Scientist: How does a binder grip a surface where aromatic and aliphatic side chains lie among charged ones? Covering greasy groups pays, but taking water away from a charge is costly. That is the problem on this cupin domain-containing protein from Paraburkholderia, and the binder is a nanobody.

Target: MQLLSMTPRIFKSPQPADFSAFSPVPQPVGQPVTQTRSTSESVPAPGMQVGIWEATPGVWHRQVTKREYSYFIEGHCFFTPYDGEPIEIKAGDSVFFPENSLGIWDIREVTRKAYLIMD

Starting nanobody: QVQLVESGGGLVQAGGSLRLSCAASGRTLTLLITGWFRQAPGKEREFVAAIRWLDGVTYYADSVKGRFTISRDNAKNTVYLQMNSLKPEDTAVYYCAAKYGYRIENIGEEKYKYWGQGTQVTVSS

The two are predicted to dock like this:
Amino acid sequence: MQLLSMTPRIFKSPQPADFSAFSPVPQPVGQPVTQTRSTSESVPAPGMQVGIWEATPGVWHRQVTKREYSYFIEGHCFFTPYDGEPIEIKAGDSVFFPENSLGIWDIREVTRKAYLIMD
Amino acid sequence: QVQLVESGGGLVQAGGSLRLSCAASGRTLTLLITGWFRQAPGKEREFVAAIRWLDGVTYYADSVKGRFTISRDNAKNTVYLQMNSLKPEDTAVYYCAAKYGYRIENIGEEKYKYWGQGTQVTVSS
Repeated sequence: MQLLSMTPRIFKSPQPADFSAFSPVPQPVGQPVTQTRSTSESVPAPGMQVGIWEATPGVWHRQVTKREYSYFIEGHCFFTPYDGEPIEIKAGDSVFFPENSLGIWDIREVTRKAYLIMD
Repeated sequence: QVQLVESGGGLVQAGGSLRLSCAASGRTLTLLITGWFRQAPGKEREFVAAIRWLDGVTYYADSVKGRFTISRDNAKNTVYLQMNSLKPEDTAVYYCAAKYGYRIENIGEEKYKYWGQGTQVTVSS
């Protein structure tokens, strides 16, 4: 018999060492080229990914095809669906991305978000 | 909101050249596709050319390829249409138009939400 933990997980505010190294985004548009880094969080929920993500200014094509809920902790950016109006995003905003919500990120200030990506 | 103001229209002889300007104002201009439509008397308004501000990619109607060049000046928030080798059938009111998005090949005028007032171009034989 396998016992499952019901203890909630807290994700404390990350320190720089909790992040991956910065790496350039795929499919950037122009300069500067956005750099991203993220924490790695383990949760006992199949098909879910959680963490803190950070991006530097720049423009690129969003690569995530899965459903995502994200709370923006700091920064200023726009997400523009390929055939739609820009969505302005500031600290304190939350965004839900349906499956296959592709478009253009335009990061105006260093931006940080807490994300949940779901299969 | 985006506002568009055209200038540069006029009368020109066939074979001549003319440059139209479209000054854009508003927020988030770098996320626009901006282009030109034209309407001759008694005809439907038709797509001419467009440019994507984000990366400078252009798209042209077949009838103007090789003769017209669309360009942008990011510092002046202005899009230009250089029209060379003009023909009498290029006579029309030219409208600057803009939309948000990425897909420059979606050329239907119903996709373009922001419009200028139009500038007359007349090409005499």

Colleague: Every structure and outcome here is a computed prediction, untested by experiment. Numbering is sequential along each chain, with no antibody scheme. Initially, the binder's CDR1 loop lies against target Phe78 and Pro86, CDR2 meets target Val29 and Val59, and CDR3 reaches target His61, Ile104 and the loop from Tyr82 to Pro86. Each mutant is built on the best nanobody so far, the template.

Scientist: Where does L31P/Y102F stand relative to the starting template?

Colleague: About level in predicted binding, so the template stays. In CDR1, Pro31 trades leucine's contacts with target Phe78 and Pro86 for Thr80. In CDR3, Phe102 keeps the backbone hydrogen bond to target Tyr82 but loses the bond to His61 and the contact with Ile104. Binder Thr28 gains a hydrogen bond to target Arg108, which may help offset the losses.

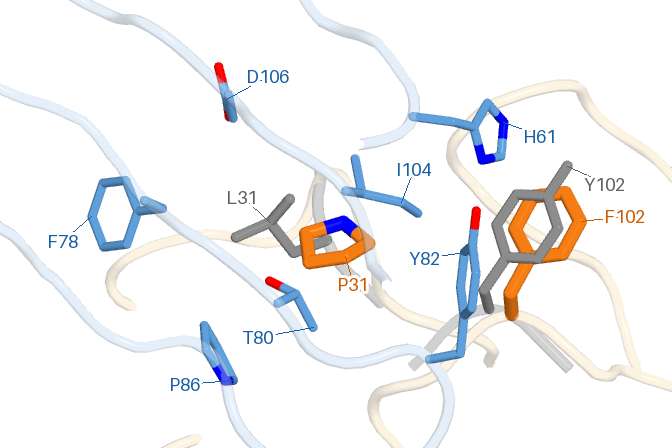
L31P/Y102F, with old side chains gray, new ones orange and target residues blue, including His61, Phe78, Thr80 and Tyr82. Each close-up shows one of several predicted models, with close polar atoms joined by dashes; the text goes by what most predictions agree on, which may be fewer bonds.

Scientist: Is L54F/E105T affinity-enhancing, affinity-reducing or neutral?

Colleague: Strongly affinity-reducing, by prediction. Leu54 in CDR2 rests against target Val29 and Val59, while binder Glu105 has no steady partner. The mutant cannot be placed reliably, so contacts don't reveal which swap hurts.

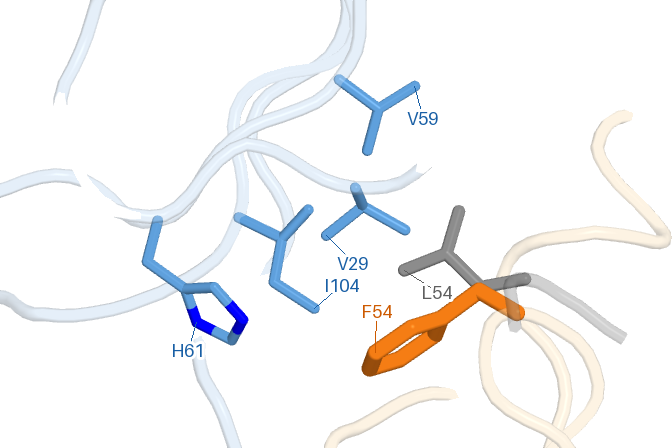
L54F beside target Val29, Val59, His61 and Ile104.

Scientist: Does L31F/G101I hold the target as well as before?

Colleague: No, it is expected to hold less well, and its position is uncertain. Binder Leu31 normally meets target Phe78 and Pro86, and binder Gly101 just grazes target Thr80, Pro81, Tyr82 and Gly84. Both swaps add bulk, so crowding is plausible.

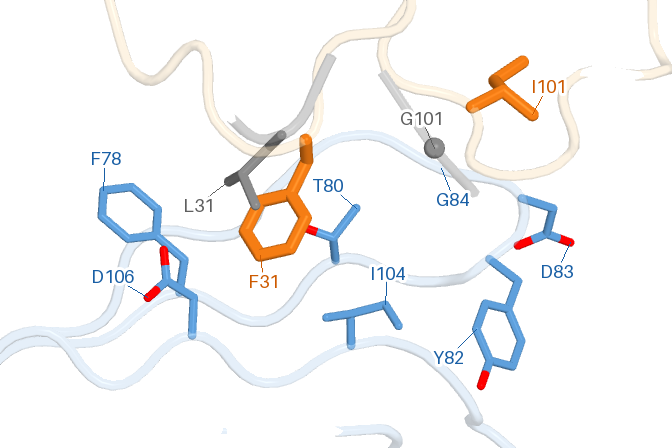
L31F/G101I near target Phe78, Thr80, Tyr82 and Gly84.

Scientist: Should Y100F/Y102W bind worse than the template?

Colleague: No, it is predicted to bind better, and it becomes the template. Binder Phe100 lies against target Glu85 and Pro86, as tyrosine does. Binder Trp102 gives up the hydrogen bond to target His61 but keeps the packing against His61, Tyr82 and Ile104, retains the backbone bond, and also reaches Val29. Its larger ring probably covers this patch more fully, though neither swap is tested alone.

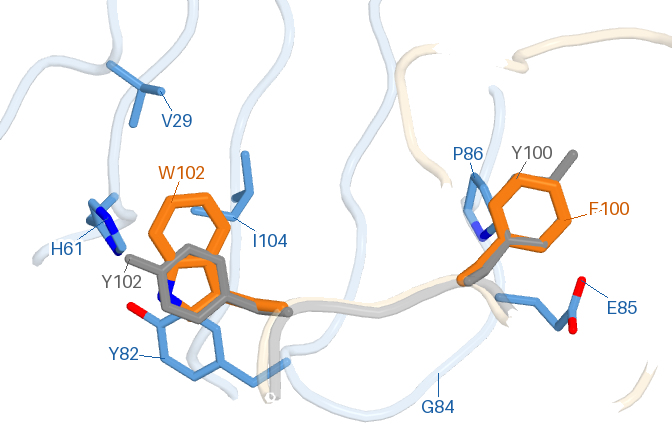
Y100F/Y102W with target Val29, His61, Tyr82, Glu85 and Pro86.

Scientist: True or false: R103N/N106I strengthens binding.

Colleague: False; computed binding weakens. In the template's CDR3, Arg103 forms a salt bridge with target Asp83, and binder Asn106 hydrogen-bonds to the same carboxylate. Both links disappear, the nanobody shifts, and its Leu31 loses its packing. Leaving that acid without a partner may loosen the whole arrangement.

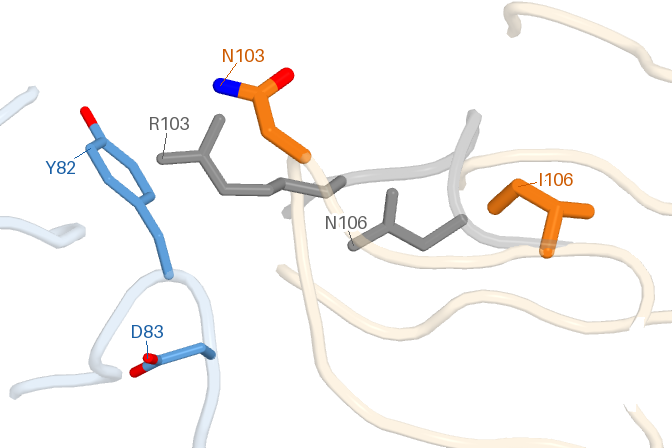
R103N/N106I beside target Tyr82 and Asp83.

Scientist: If we swap in L31Y/R103N, does the binder hold on any differently?

Colleague: Yes, its modelled hold is far better, and this is the new template. Binder Tyr31 keeps leucine's packing against target Phe78, Pro86 and Asp106 and adds hydrogen bonds to Asp106 and Arg108. A ring tipped with a hydroxyl suits a greasy patch bordered by charges. Binder Asn103 replaces the salt bridge to target Asp83 with a hydrogen bond. Tyrosine looks the likelier source of the gain, but that is an inference.

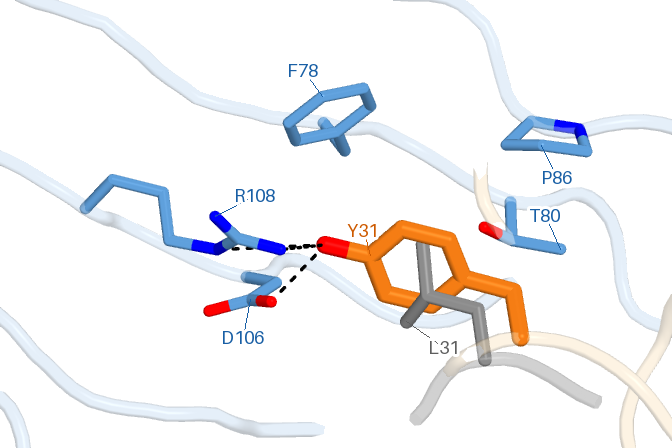
L31Y among target Phe78, Pro86, Asp106 and Arg108.

Scientist: Where does R27N/W102Q stand against that template?

Colleague: Far behind in predicted binding, with no dependable placement. The swaps remove the charge that binder Arg27 pairs with target Glu88, and the ring that spans target Val29, His61, Tyr82 and Ile104. Either loss could matter.

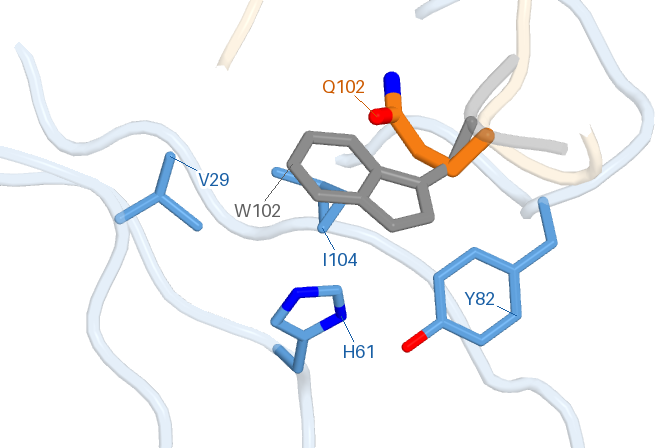
W102Q with target Val29, His61, Tyr82 and Ile104.

Scientist: How would you classify F100Y/N103D?

Colleague: As affinity-reducing in the predictions. Binder Tyr100 keeps the contacts with target Glu85 and Pro86, but binder Asp103 loses the hydrogen bond to target Asp83. Aspartate lacks asparagine's donor group and brings a like charge near that acid, which may explain the decline.

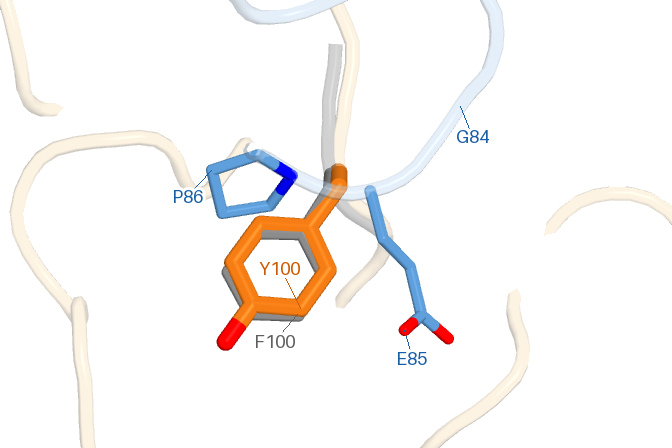
F100Y alongside target Gly84, Glu85 and Pro86.

Scientist: Does T28S/Y31L hold on as well as the template?

Colleague: No, its computed hold is much weaker. Binder Leu31 still touches the same patch but cannot hydrogen-bond to target Asp106 or Arg108. Binder Ser28, lacking threonine's methyl group, only brushes target Phe78 and Pro86. CDR1 thus loses polar links and packing together.

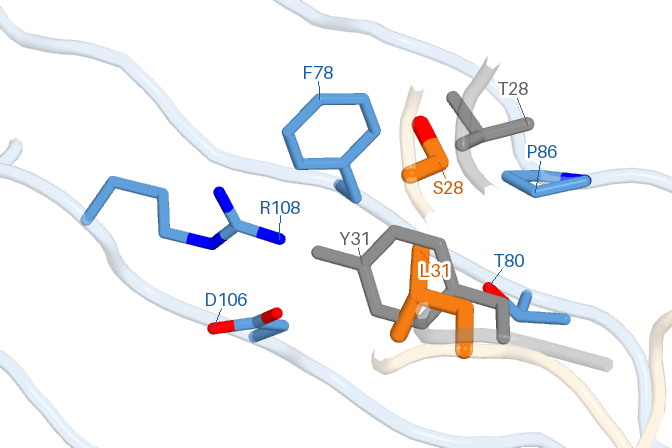
T28S/Y31L near target Phe78, Pro86, Asp106 and Arg108.

Scientist: Should we expect T28N/Y31D to bind worse?

Colleague: Yes, the prediction is far worse, and no clear binding arrangement emerges. Both original side chains lean on target Phe78 and Pro86. The more polar replacements probably suit that surface poorly, and target Asp106 could repel the new aspartate.

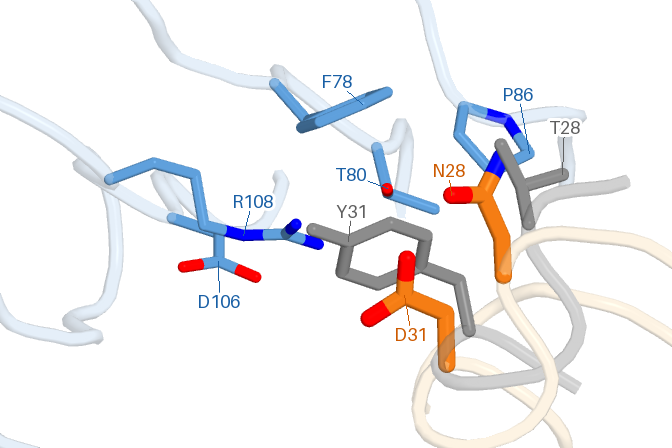
T28N/Y31D with target Phe78, Pro86, Asp106 and Arg108.

Scientist: True or false: Y31K/F100K strengthens binding.

Colleague: False; predicted binding is much weaker. Lysines might seem suited to target Asp106 and Glu85, but they replace two rings that both rest against target Pro86. Flexible charged chains presumably cannot supply that packing, although the mutant's geometry is too uncertain to confirm it.

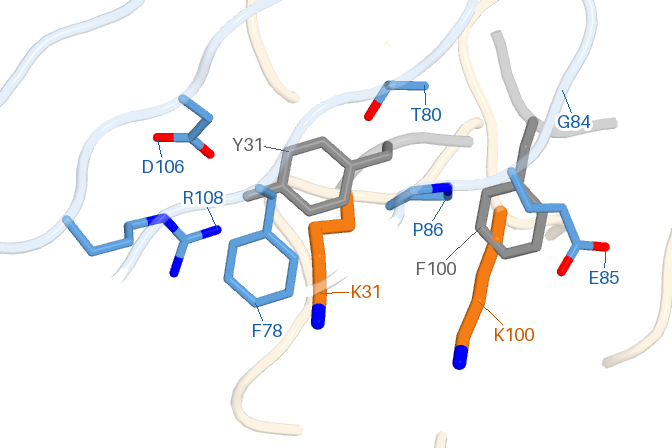
Y31K/F100K among target Phe78, Glu85, Pro86 and Asp106.

Scientist: With Y31D/L54V, does the binder hold on any differently?

Colleague: Yes, it is predicted to lose much of its hold, with no settled position. Aspartate again removes the binder ring whose hydroxyl reaches target Asp106 and Arg108, while valine shortens the side chain touching target Val59. Their effects can't be separated.

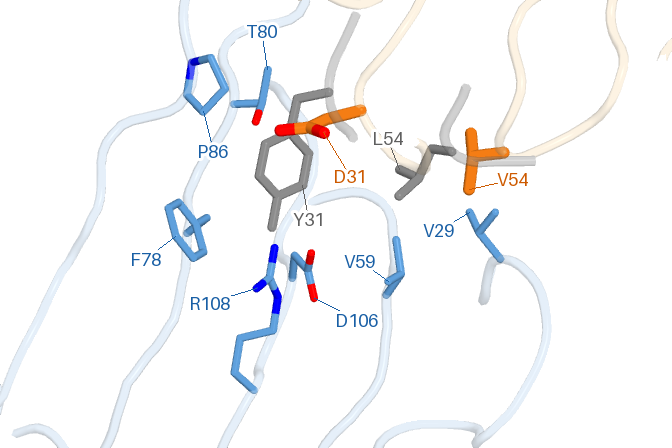
Y31D/L54V near target Val59, Phe78, Asp106 and Arg108.

Scientist: Where does L54F/Y114F stand relative to the template?

Colleague: Behind it in modelled binding. Binder Phe54 touches target Val29 as well as Val59, and binder Asn103 gains contacts with target Tyr82 and Asp83. However, Phe114 in CDR3 lacks the hydroxyl that bonds to target Glu85. That loss may outweigh the gains, or phenylalanine may fit poorly at binder position 54, since both mutants carrying it fall behind.

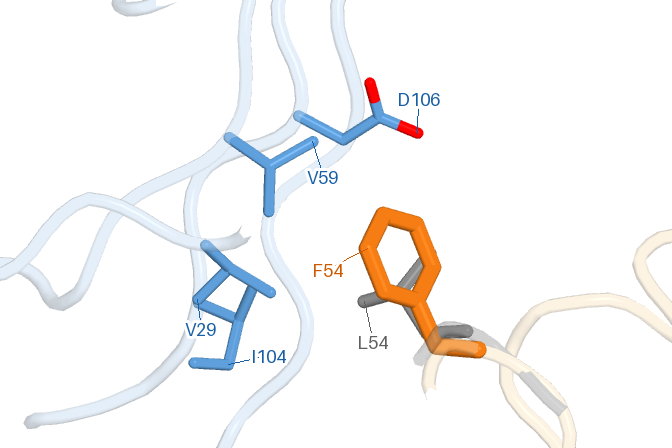
L54F with target Val29, Val59, Ile104 and Asp106.

Scientist: Does Y31T/F100P enhance affinity, reduce it or leave it alone?

Colleague: It sharply reduces predicted affinity, leaving no trustworthy structure to inspect. Threonine is probably too short to bridge target Phe78 and Arg108 as tyrosine does. Proline removes the aromatic ring lying against target Glu85 and Pro86, and may also distort CDR3.

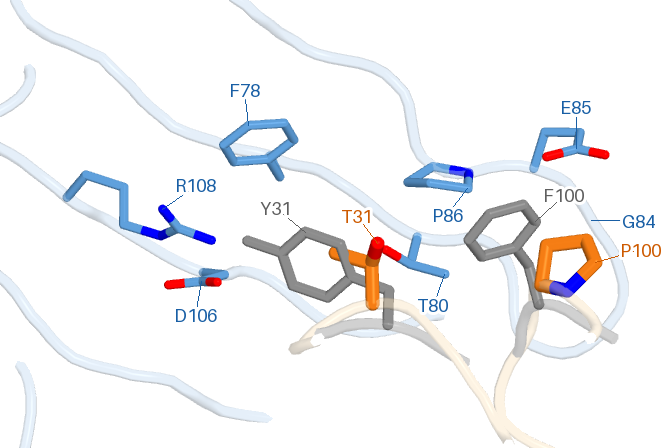
Y31T/F100P beside target Phe78, Glu85, Pro86 and Arg108.

Scientist: Does Y31I/W102Y hold the target as well as before?

Colleague: No, far less well in the predictions. Binder Ile31 meets target Thr80 and Ile104 instead of tyrosine's partners, losing the bonds to Asp106 and Arg108. Binder Tyr102 recovers the hydrogen bond to target His61 but no longer reaches Val29. The recovered bond apparently cannot compensate.

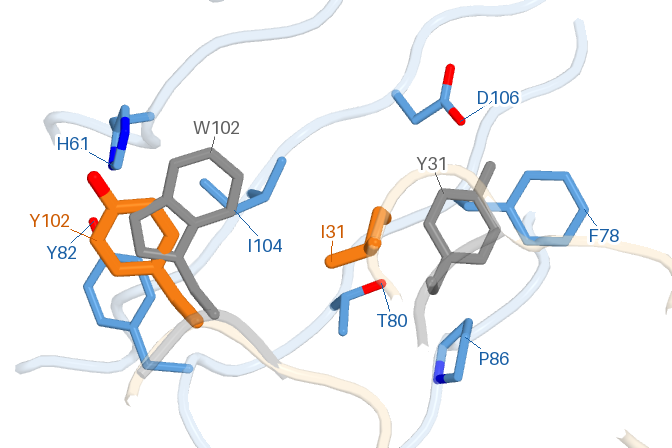
Y31I/W102Y among target His61, Phe78, Thr80, Tyr82 and Ile104.

Scientist: Should Y31S/W102L bind worse than the template?

Colleague: Yes, much worse, as modelled. Binder Ser31 hydrogen-bonds to target Thr80 but leaves Phe78, Pro86, Asp106 and Arg108. Binder Leu102 keeps target Tyr82 and Ile104 but loses Val29 and His61. Although binder Thr30 picks up a bond to target Asp106, the smaller side chains seem to cover too little.

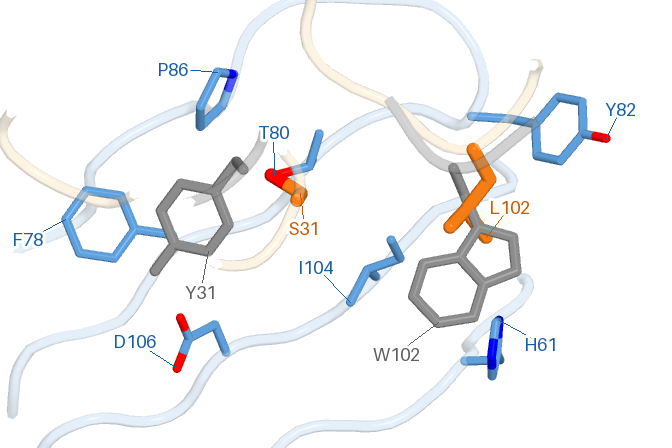
Y31S/W102L with target His61, Phe78, Thr80, Tyr82 and Asp106.

Scientist: True or false: R27S/Y31R strengthens binding.

Colleague: False; computed binding drops steeply, and the placement is unreliable. Serine cannot keep binder Arg27's salt bridge to target Glu88. Arginine at binder position 31 could pair with target Asp106, but it sacrifices the aromatic ring and may be repelled by target Arg108.

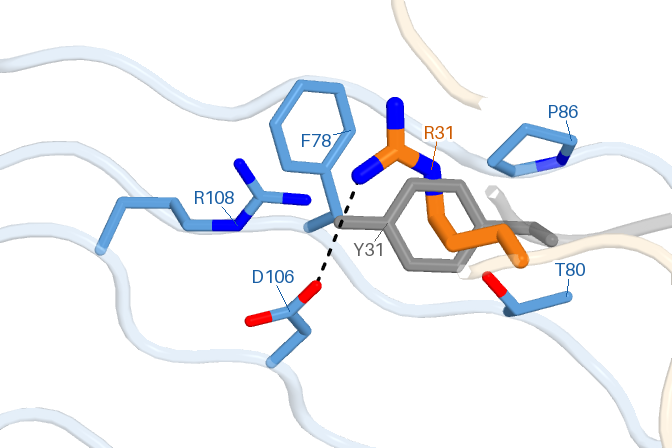
Y31R near target Phe78, Pro86, Asp106 and Arg108.

Scientist: Which design comes out best overall?

Colleague: The one carrying L31Y/Y100F/Y102W/R103N. It is predicted to bind far better than the start, with a confidently modelled interface.

Final nanobody: QVQLVESGGGLVQAGGSLRLSCAASGRTLTYLITGWFRQAPGKEREFVAAIRWLDGVTYYADSVKGRFTISRDNAKNTVYLQMNSLKPEDTAVYYCAAKFGWNIENIGEEKYKYWGQGTQVTVSS

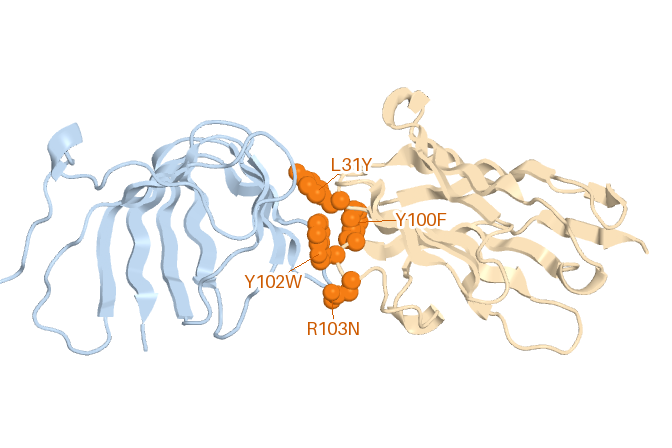
The whole final complex, with the target pale blue, the binder pale orange and side chains that differ from the start as orange spheres.

Scientist: So what does this target want from a binder?

Colleague: The predictions favor aromatic packing bordered by well-placed polar partners, though paired swaps leave individual contributions uncertain. At binder position 31 they favor tyrosine, covering target Phe78 and Pro86 while bonding to Asp106 and Arg108. At binder 102 they favor tryptophan, spanning target Val29, His61, Tyr82 and Ile104, with its backbone bonded to Tyr82. Binder Phe100 adds a ring against target Glu85 and Pro86, and binder Thr28 and Leu54 supply smaller packing contacts.

Around these, the target's acids find partners: Asp83 takes a hydrogen bond from binder Asn103, Glu85 takes one from binder Tyr114, and Glu88 pairs with binder Arg27. The predictions argue against trading the rings at binder positions 31, 100 and 102 for small or charged side chains, putting an acid beside a target acid, or stripping those carboxylates of their partners.